The target is integrin alpha-X, shown here as the stretch used for design: MKKINFFPRTKSEAMEIANEYIASKDGLAYDMDMSVDEAKANAKIVCKNLTLTVTCDGESPLKLYYKYED

The starting binder, an 87-residue miniprotein and the first reference, is: SDSLEIDLFIDEDGDVNVEAEASGDIDPDVAEEIIDDALEEFFEEKAALFYGDEEKEASLRRQLRSIRRFLRFMIRRRARKLRRRRQ

Modelled complex:
């Protein structure tokens, strides 16, 4: 049986997760109670100090830690 | 066969950290229940330690809300990927 770790190791992996979060109807749009089109239009991704943050409308609903720059 | 393991701790800086691993073909709705139970148990344990400290309790609530959103999304993302592999 294989265990799958949820957390990204690299910045690129974190970006992939963030982009899926923004594009998915059960991601940012769900958490912010808005349409997917509104979520895409208002989302920003900020990467700093091995931390990826997705912001939207002055809130930060998703924060990811990653281990390595690539 | 199917499992979701969640480990939570508060580090030296007061930040809540989470480790999460899933195995098997866990139902996303069952996984969300496991996540909610783990976060509720952790909150009850730490809130008792903070007795009356509203700032620490509020910070803990905010951090656990963010962790819940992350784990919920990752469980559903994993389920989508597993369904694609079966088709």
């Amino acid at each position: 049986m294989k265990k799958i770790n949820f957390f990204p190791r690299t910045k690129s992996e974190a970006m992939e997760i963030a982009n899926e979060y923004i594009a998915s109807k059960d991601g940012l749009a769900y958490d912010m109670d808005m349409s997917v089109d509104e979520a895409k239009a208002n989302a920003k991704i900020v990467c700093k100090n091995l931390t990826l943050t997705v912001t939207c409308d002055g809130e930060s609903p998703l924060k990811l830690y990653y281990k390595y720059e690539d | 066969s199917d499992s979701l393991e969640i480990d939570l701790f508060i580090d030296e800086d007061g930040d809540v950290n989470v480790e999460a691993e899933a195995s098997g073909d866990i139902d996303p709705d069952v996984a969300e229940e496991i996540i909610d139970d783990a976060l509720e148990e952790f909150f009850e344990e730490k809130a008792a330690l903070f007795y009356g400290d509203e700032e620490k309790e509020a910070s803990l609530r905010r951090q656990l809300r963010s962790i819940r959103r992350f784990l919920r999304f990752m469980i559903r993302r994993r389920a989508r990927k597993l369904r694609r592999r079966r088709q």

Every structure and every binding outcome below is computed by a structure prediction model; none has been measured at the bench.

## Round 1: positions 74 and 77

With methionine 74 to leucine and arginine 77 to tyrosine introduced, the predicted affinity of the binder for the target falls. Both residues sit on the binder's second helix. In the reference, Arg77 forms salt bridges with target Glu16 and Glu20; Tyr77 keeps only a hydrogen bond to Glu16 and some packing. Leu74 still covers Phe6 and Ile17 and adds Phe7. Elsewhere, binder Arg72 loses its contacts with Asp26, Tyr30 and Asp31. A likely reason is the loss of positive charge facing acidic residues, though the two substitutions are not separated. The reference stays as it was.

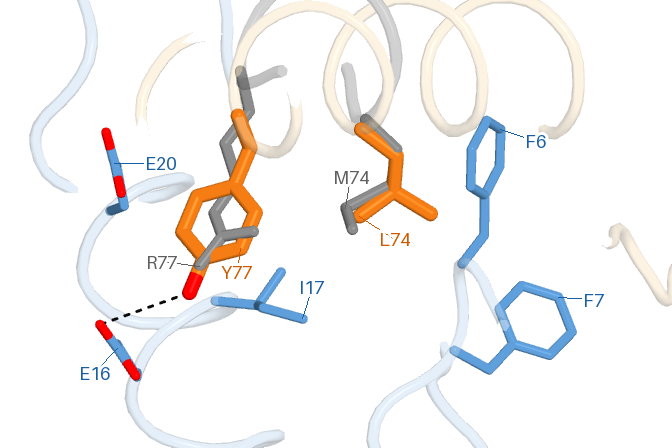
Arginine 77 to tyrosine and methionine 74 to leucine, old side chains gray and new ones orange, with target Phe6, Phe7, Glu16, Ile17 and Glu20 in blue. Dashes in these pictures mark polar contacts in a single prediction; the description keeps to bonds found in a majority of the models.

## Round 2: positions 72 and 74

According to the prediction, the variant with arginine 72 to methionine and methionine 74 to leucine binds the target worse than the reference. Arg72, on the second helix, starts with a side-chain hydrogen bond to the backbone of target Asp26, packing on Tyr30 and a salt bridge with Asp31. Met72 holds no steady contact. Binder Arg69 partly fills in, reaching Asp26 and Tyr30, but gives up Asp31. Leu74 keeps the contacts of Met74. The inference is that an uncharged side chain cannot replace the pairing with Asp31. The reference is unchanged.

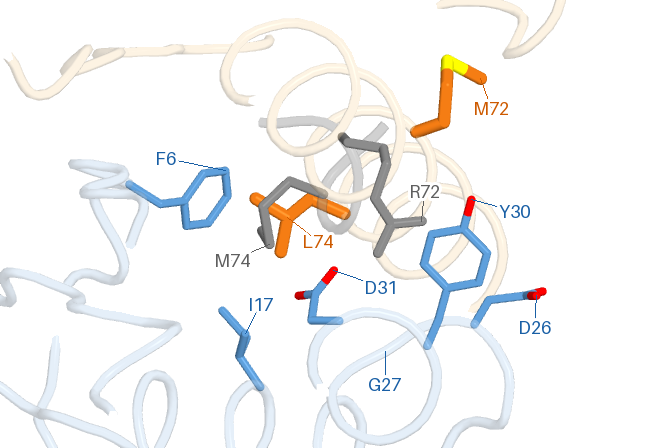
Methionine 74 to leucine and arginine 72 to methionine, with target Phe6, Ile17, Asp26, Gly27, Tyr30 and Asp31.

## Round 3: positions 20 and 77

Following alanine 20 to lysine and arginine 77 to tryptophan, the target is predicted to be bound far worse than by the reference. Ala20 lies on the binder's second strand, where its backbone hydrogen-bonds with the backbone of target Phe6 and its small side chain rests against that ring. Arg77 again starts paired with Glu16 and Glu20. The model finds no pose for this variant that it trusts, so the new contacts cannot be read. Tryptophan has no positive charge to offer the two glutamates, which may contribute; the share of Lys20 is unknown. Neither substitution is kept.

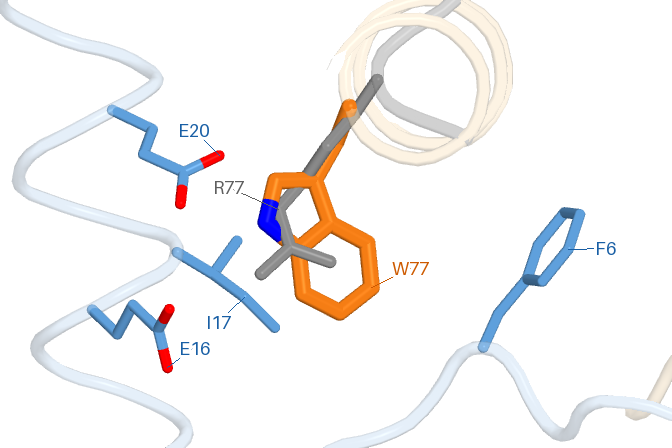
Arginine 77 to tryptophan, the variant laid onto the earlier design's pose, with target Phe6, Glu16, Ile17 and Glu20.

## Round 4: positions 21, 72, 74 and 77

Once glutamate 21 to lysine, arginine 72 to methionine, methionine 74 to leucine and arginine 77 to methionine are introduced, the binder becomes a weaker one, by prediction. Glu21, on the second strand, packs on target Asn5; Lys21 holds nothing steadily. Met72 also makes no steady contact, Leu74 keeps Ile17 but not Phe6, and Met77 packs on Glu16 and Ile17 without a salt bridge. The whole binder shifts on the target. Removing two arginines from an acidic surface probably costs attraction, but four changes at once cannot be ranked. The reference stands.

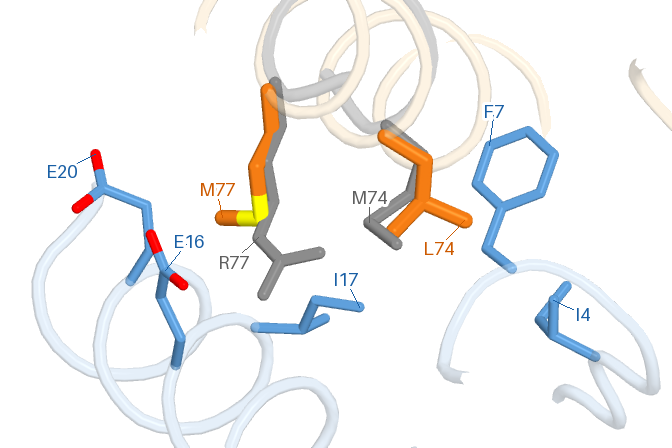
Arginine 77 to methionine and methionine 74 to leucine, the old binder laid onto the new pose, with target Ile4, Phe7, Glu16, Ile17 and Glu20.

## Round 5: positions 4 and 71

Swap in leucine 4 to alanine and leucine 71 to alanine, and the binder ends up a weaker one in the prediction. Leu4 on the first strand and Leu71 on the second helix both pack on target Phe6, and neither alanine keeps a steady contact. Binder Asn17 gains Tyr65 and Ile35 gains Phe6, while Arg72 loses Asp26, Tyr30 and Asp31. Alanine is probably too short to cover the Phe6 ring as leucine does. Both leucines remain in the reference.

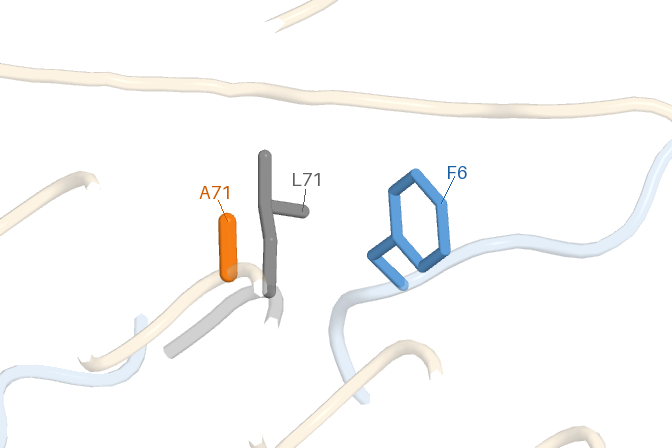
Leucine 71 to alanine, beside target Phe6.

## Round 6: positions 70 and 73

The variant with phenylalanine 70 to tyrosine and phenylalanine 73 to arginine is annotated as strongly affinity-lowering, a prediction like the rest. Both residues are on the second helix. Phe70 is surrounded by target Phe6, Phe7, Leu62 and Leu64; Phe73 packs on Glu20, Tyr21 and Gly27. The model is not confident of any placement for the variant, so what replaces these contacts is unknown. One plausible cause is the polar hydroxyl that Tyr70 brings to a greasy setting, but Arg73 may matter as much. The reference keeps both phenylalanines.

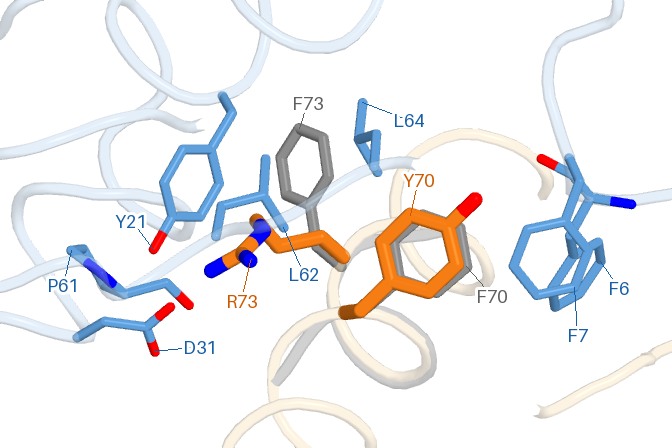
Phenylalanine 70 to tyrosine and phenylalanine 73 to arginine, the variant laid onto the earlier design's pose, with target Phe6, Phe7, Tyr21, Asp31, Pro61, Leu62 and Leu64.

## Round 7: positions 1, 18, 19 and 20

With serine 1 to aspartate, valine 18 to leucine, glutamate 19 to methionine and alanine 20 to leucine introduced, the affinity of the binder for the target is predicted to fall. Ser1 and Glu19 touch the target only lightly, and their replacements hold no steady contact. On the second strand, Leu18 still packs on Phe7 and Leu20 on Phe6, but residue 20 loses its backbone hydrogen bond with Phe6. Binder Glu21 gains a salt bridge with Lys3, which does not rescue the design. The bulk of leucine at position 20 may disturb the strand pairing. None of the four is carried forward.

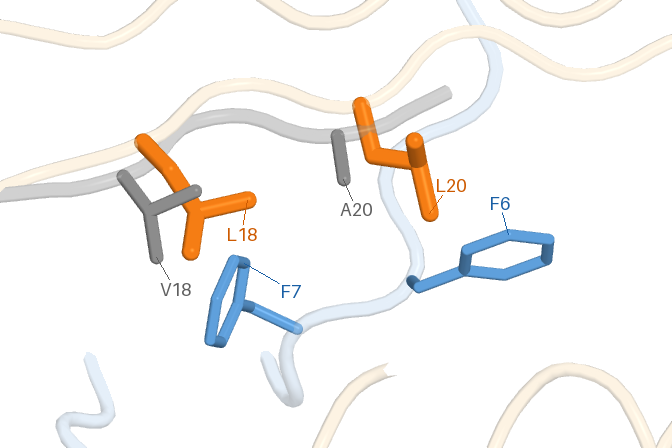
Alanine 20 to leucine and valine 18 to leucine, with target Phe6 and Phe7.

## Round 8: positions 23 and 74

According to the prediction, the variant with serine 23 to lysine and methionine 74 to leucine binds the target worse than the reference. Ser23, in a loop after the second strand, packs on target Met1 and Lys3, and Lys23 loses both. Leu74 keeps Phe6 and Ile17 and adds Phe7. The binder shifts, and Arg72 loses its contacts with Asp26 and Tyr30. Placing a lysine near the target's own Lys3 probably invites repulsion. The reference is unchanged.

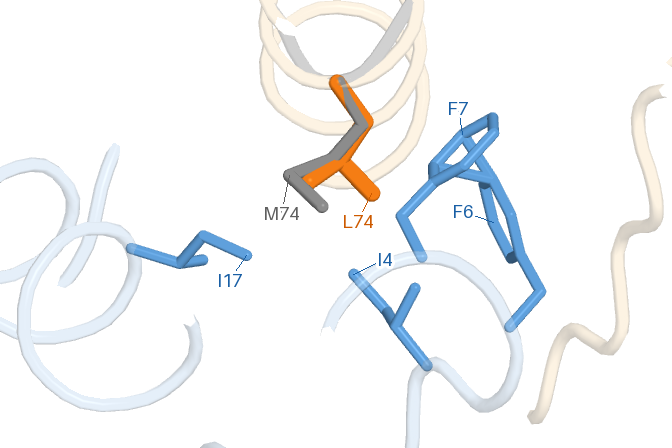
Methionine 74 to leucine, the old binder laid onto the new pose, with target Ile4, Phe6, Phe7 and Ile17.

## Round 9: positions 21 and 73

Following glutamate 21 to leucine and phenylalanine 73 to asparagine, the target is predicted to be bound far worse than by the reference. Glu21 starts on Asn5, and Phe73 on Glu20, Tyr21 and Gly27. No trustworthy pose emerges for the variant, so its contacts are left unread. Asparagine is smaller and more polar than phenylalanine and probably cannot fill the same space, though Leu21 is not ruled out as a cause. Both original residues stay.

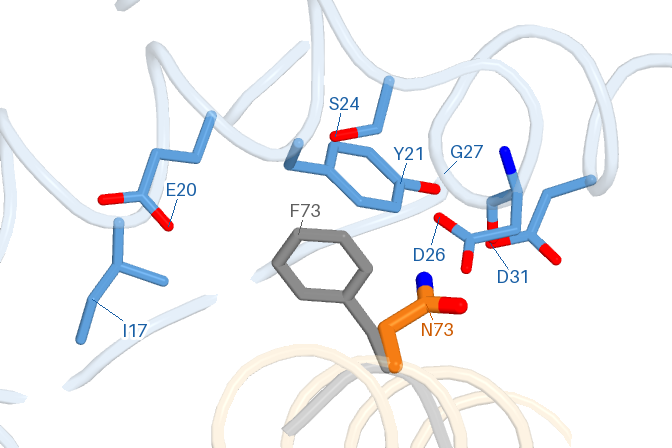
Phenylalanine 73 to asparagine, the variant laid onto the earlier design's pose, with target Ile17, Glu20, Tyr21, Ser24, Asp26, Gly27 and Asp31.

## Round 10: positions 20 and 73

Once alanine 20 to phenylalanine and phenylalanine 73 to isoleucine are introduced, the binder becomes a far weaker one, according to the model. The reference has the small Ala20 against Phe6 and the aromatic Phe73 against Glu20, Tyr21 and Gly27. Again the model settles on no reliable pose. Isoleucine is greasy but lacks an aromatic ring, which may be what position 73 misses; the large Phe20 is an equally open suspect. The reference holds.

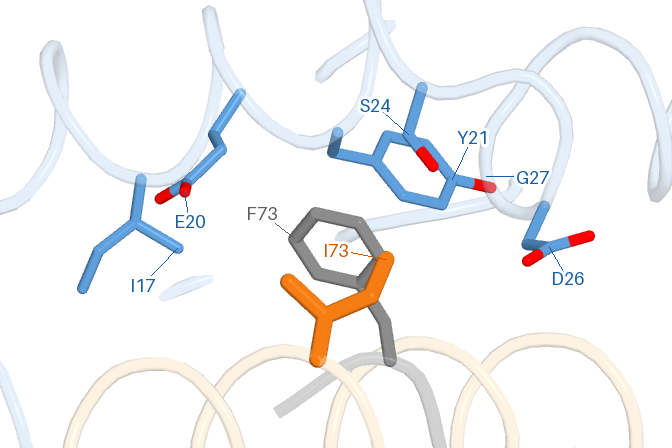
Phenylalanine 73 to isoleucine, with target Ile17, Glu20, Tyr21, Ser24, Asp26 and Gly27.

## Round 11: positions 21 and 22

Swap in glutamate 21 to asparagine and alanine 22 to methionine, and the binder ends up binding about as the reference does, by prediction. Asn21 packs on target Lys3 where Glu21 packed on Asn5. Met22, next along the second strand, still packs on Phe6 but loses the backbone hydrogen bond with Ile4. Binder Phe73 gains Ser24, and Leu71 loses Phe6. Gains and losses may simply offset each other. With no predicted advantage, the pair is not carried forward.

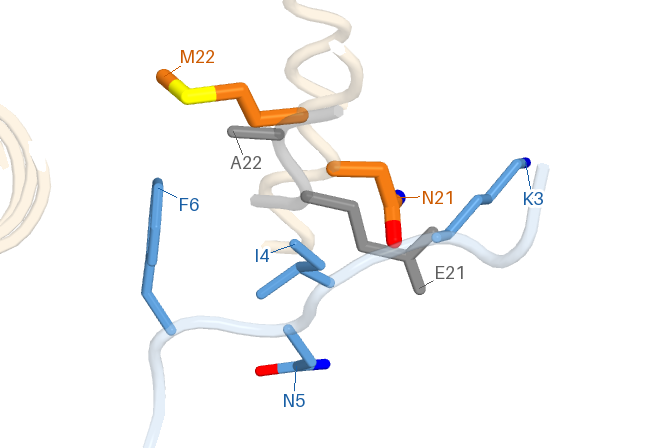
Alanine 22 to methionine and glutamate 21 to asparagine, with target Lys3, Ile4, Asn5 and Phe6.

## Round 12: positions 21 and 78

The variant with glutamate 21 to phenylalanine and arginine 78 to tyrosine is annotated as affinity-enhancing, again a prediction. Phe21 keeps the packing on target Asn5 and adds Lys3. On the second helix, Arg78 only grazes Ile4 and Phe6, whereas Tyr78 packs firmly on Ile4. The likely gain is broad aromatic surface at the edge of the interface, though the two substitutions arrive together. Both are carried forward: the reference now has Phe21 and Tyr78.

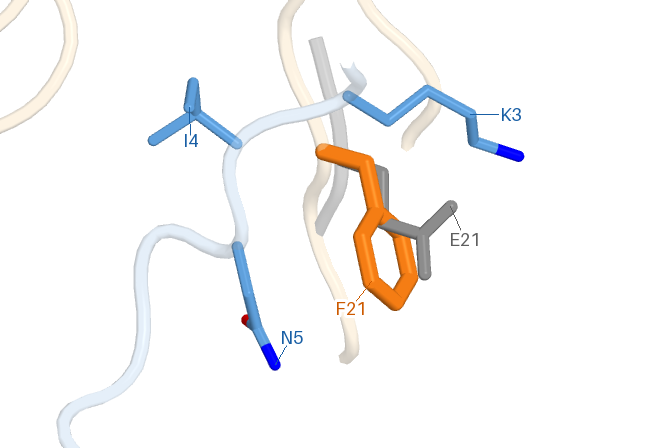
Glutamate 21 to phenylalanine, with target Lys3, Ile4 and Asn5.

## Round 13: positions 14 and 66

With glycine 14 to leucine and serine 66 to threonine introduced, the predicted affinity of the binder for the target rises. Position 14, on the second strand, touches nothing on the target before or after. Position 66, on the second helix, goes from no steady contact to a light touch on Ser60, Pro61 and Lys63. Threonine's extra methyl group may help it reach them, but so slight a contact does not really explain the result. Leu14 and Thr66 join the reference.

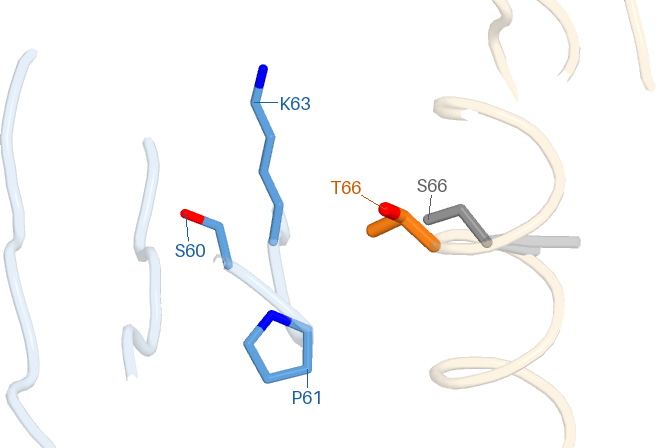
Serine 66 to threonine, with target Ser60, Pro61 and Lys63.

## Round 14: positions 21 and 22

According to the prediction, the variant with phenylalanine 21 to asparagine and alanine 22 to leucine binds the target worse than the reference. Phe21 packs on Lys3 and Asn5; Asn21 only brushes Lys3, Ile4 and Asn5. Leu22 keeps both the backbone hydrogen bond with Ile4 and the packing on Phe6. The smaller asparagine probably gives up contact surface, and the contacts show no loss at position 22. Phe21 and Ala22 stay.

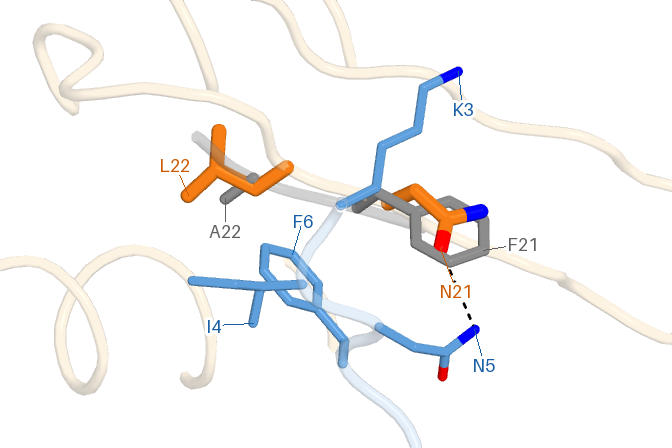
Alanine 22 to leucine and phenylalanine 21 to asparagine, with target Lys3, Ile4, Asn5 and Phe6.

## Round 15: positions 19 and 78

Following glutamate 19 to glutamine and tyrosine 78 to glutamine, the target is predicted to be bound worse than by the reference. Residue 19 grazes Phe7 either way. Tyr78 packs on Ile4, while Gln78 makes only light contact with Ile4 and Phe6. Glutamine has no ring to lay against the greasy isoleucine, a probable reason for the drop. Tyr78 and Glu19 remain.

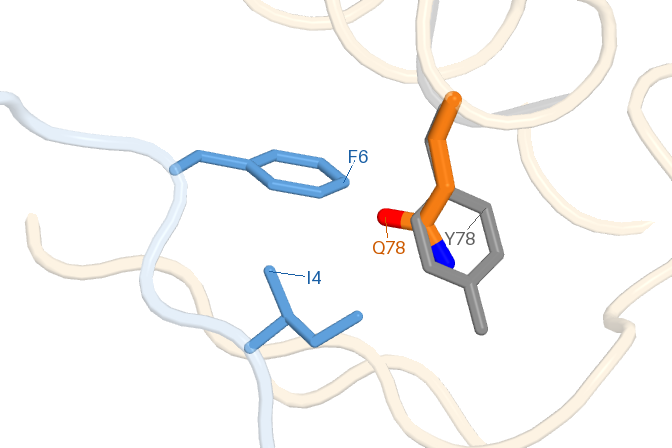
Tyrosine 78 to glutamine, with target Ile4 and Phe6.

## Round 16: positions 21 and 80

Once phenylalanine 21 to tryptophan and arginine 80 to proline are introduced, the binder becomes a weaker one, by prediction. Trp21 packs on Lys3 and Asn5 just as Phe21 does. On the second helix, Arg80 forms a salt bridge with target Asp26, and Pro80 makes no steady contact. Thr66 gains Leu62. The lost charge pair is the likelier cause, although Trp21 is not tested alone. The reference keeps Phe21 and Arg80.

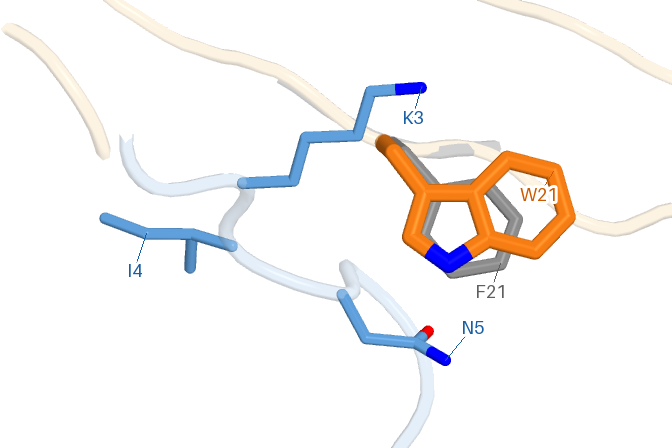
Phenylalanine 21 to tryptophan, with target Lys3, Ile4 and Asn5.

## Round 17: positions 7, 15, 81 and 85

Swap in aspartate 7 to asparagine, aspartate 15 to glutamate, lysine 81 to arginine and arginine 85 to alanine, and the binder ends up a stronger one in the prediction. Positions 7, 15 and 85 have no steady target contact before or after. On the second helix, Lys81 only grazes Glu20 in the reference, while Arg81 forms salt bridges with Glu16 and Glu20. That added charge pairing is the one visible reason, but the other three changes may contribute. All four are carried forward.

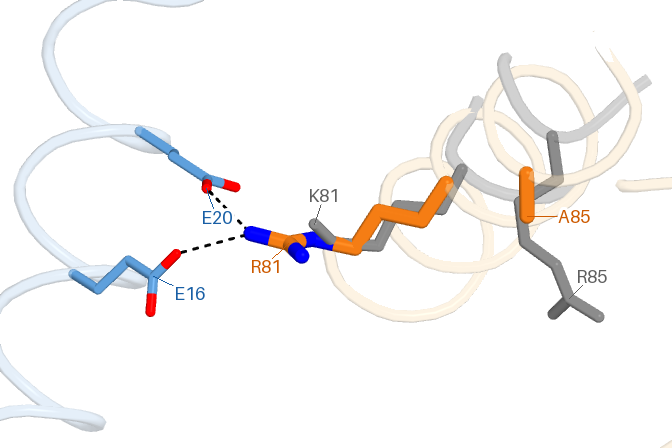
Lysine 81 to arginine and arginine 85 to alanine, with target Glu16 and Glu20.

This last reference is the best design overall, predicted to bind far better than the starting one: SDSLEINLFIDEDLEVNVEAFASGDIDPDVAEEIIDDALEEFFEEKAALFYGDEEKEASLRRQLRTIRRFLRFMIRRYARRLRRARQ

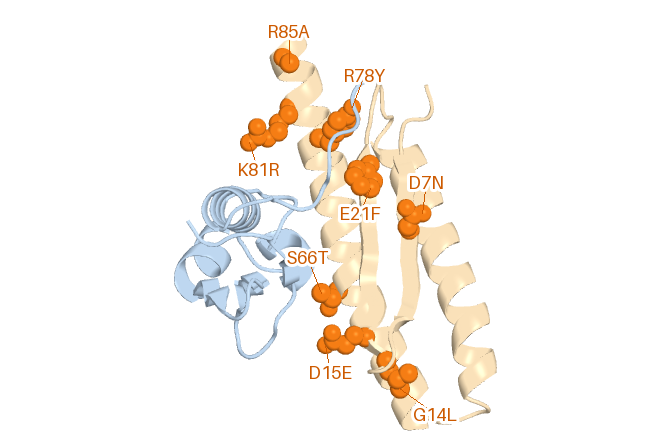
The whole final complex, target pale blue and binder pale orange, with the side chains that differ from the start as orange spheres.

## What this target asks of a binder

The predictions favor a greasy center ringed by positive charge. Target Phe6 is the hub, covered from the binder's strands by Leu4, Ala20 and Ala22 and from its second helix by Phe70, Leu71, Met74 and Ile75. Shortening Leu4 and Leu71 together is predicted to hurt. Position 20 seems to want a small residue, since lysine, leucine and phenylalanine all appear in weaker variants, always with company. Position 22 is more forgiving. Leu74 keeps most contacts but never appears in an improved design, so methionine remains the safer choice.

Phe70 and Phe73 are best left alone: every variant that changes Phe73 is predicted to be far weaker, though always alongside another substitution.

Along the helix, Arg72, Arg77, Arg80 and Arg81 face target Glu16, Glu20, Asp26 and Asp31. Uncharged replacements at 72, 77 and 80 accompany predicted losses each time, while arginine at 81 accompanies a gain.

At the edge, near Lys3, Ile4 and Asn5, aromatic residues look useful: phenylalanine at 21 and tyrosine at 78. Lysine at 21 or 23, close to the target's own Lys3, is better avoided. Finally, some predicted gains come with changes that barely meet the target, a reminder that contacts do not explain everything.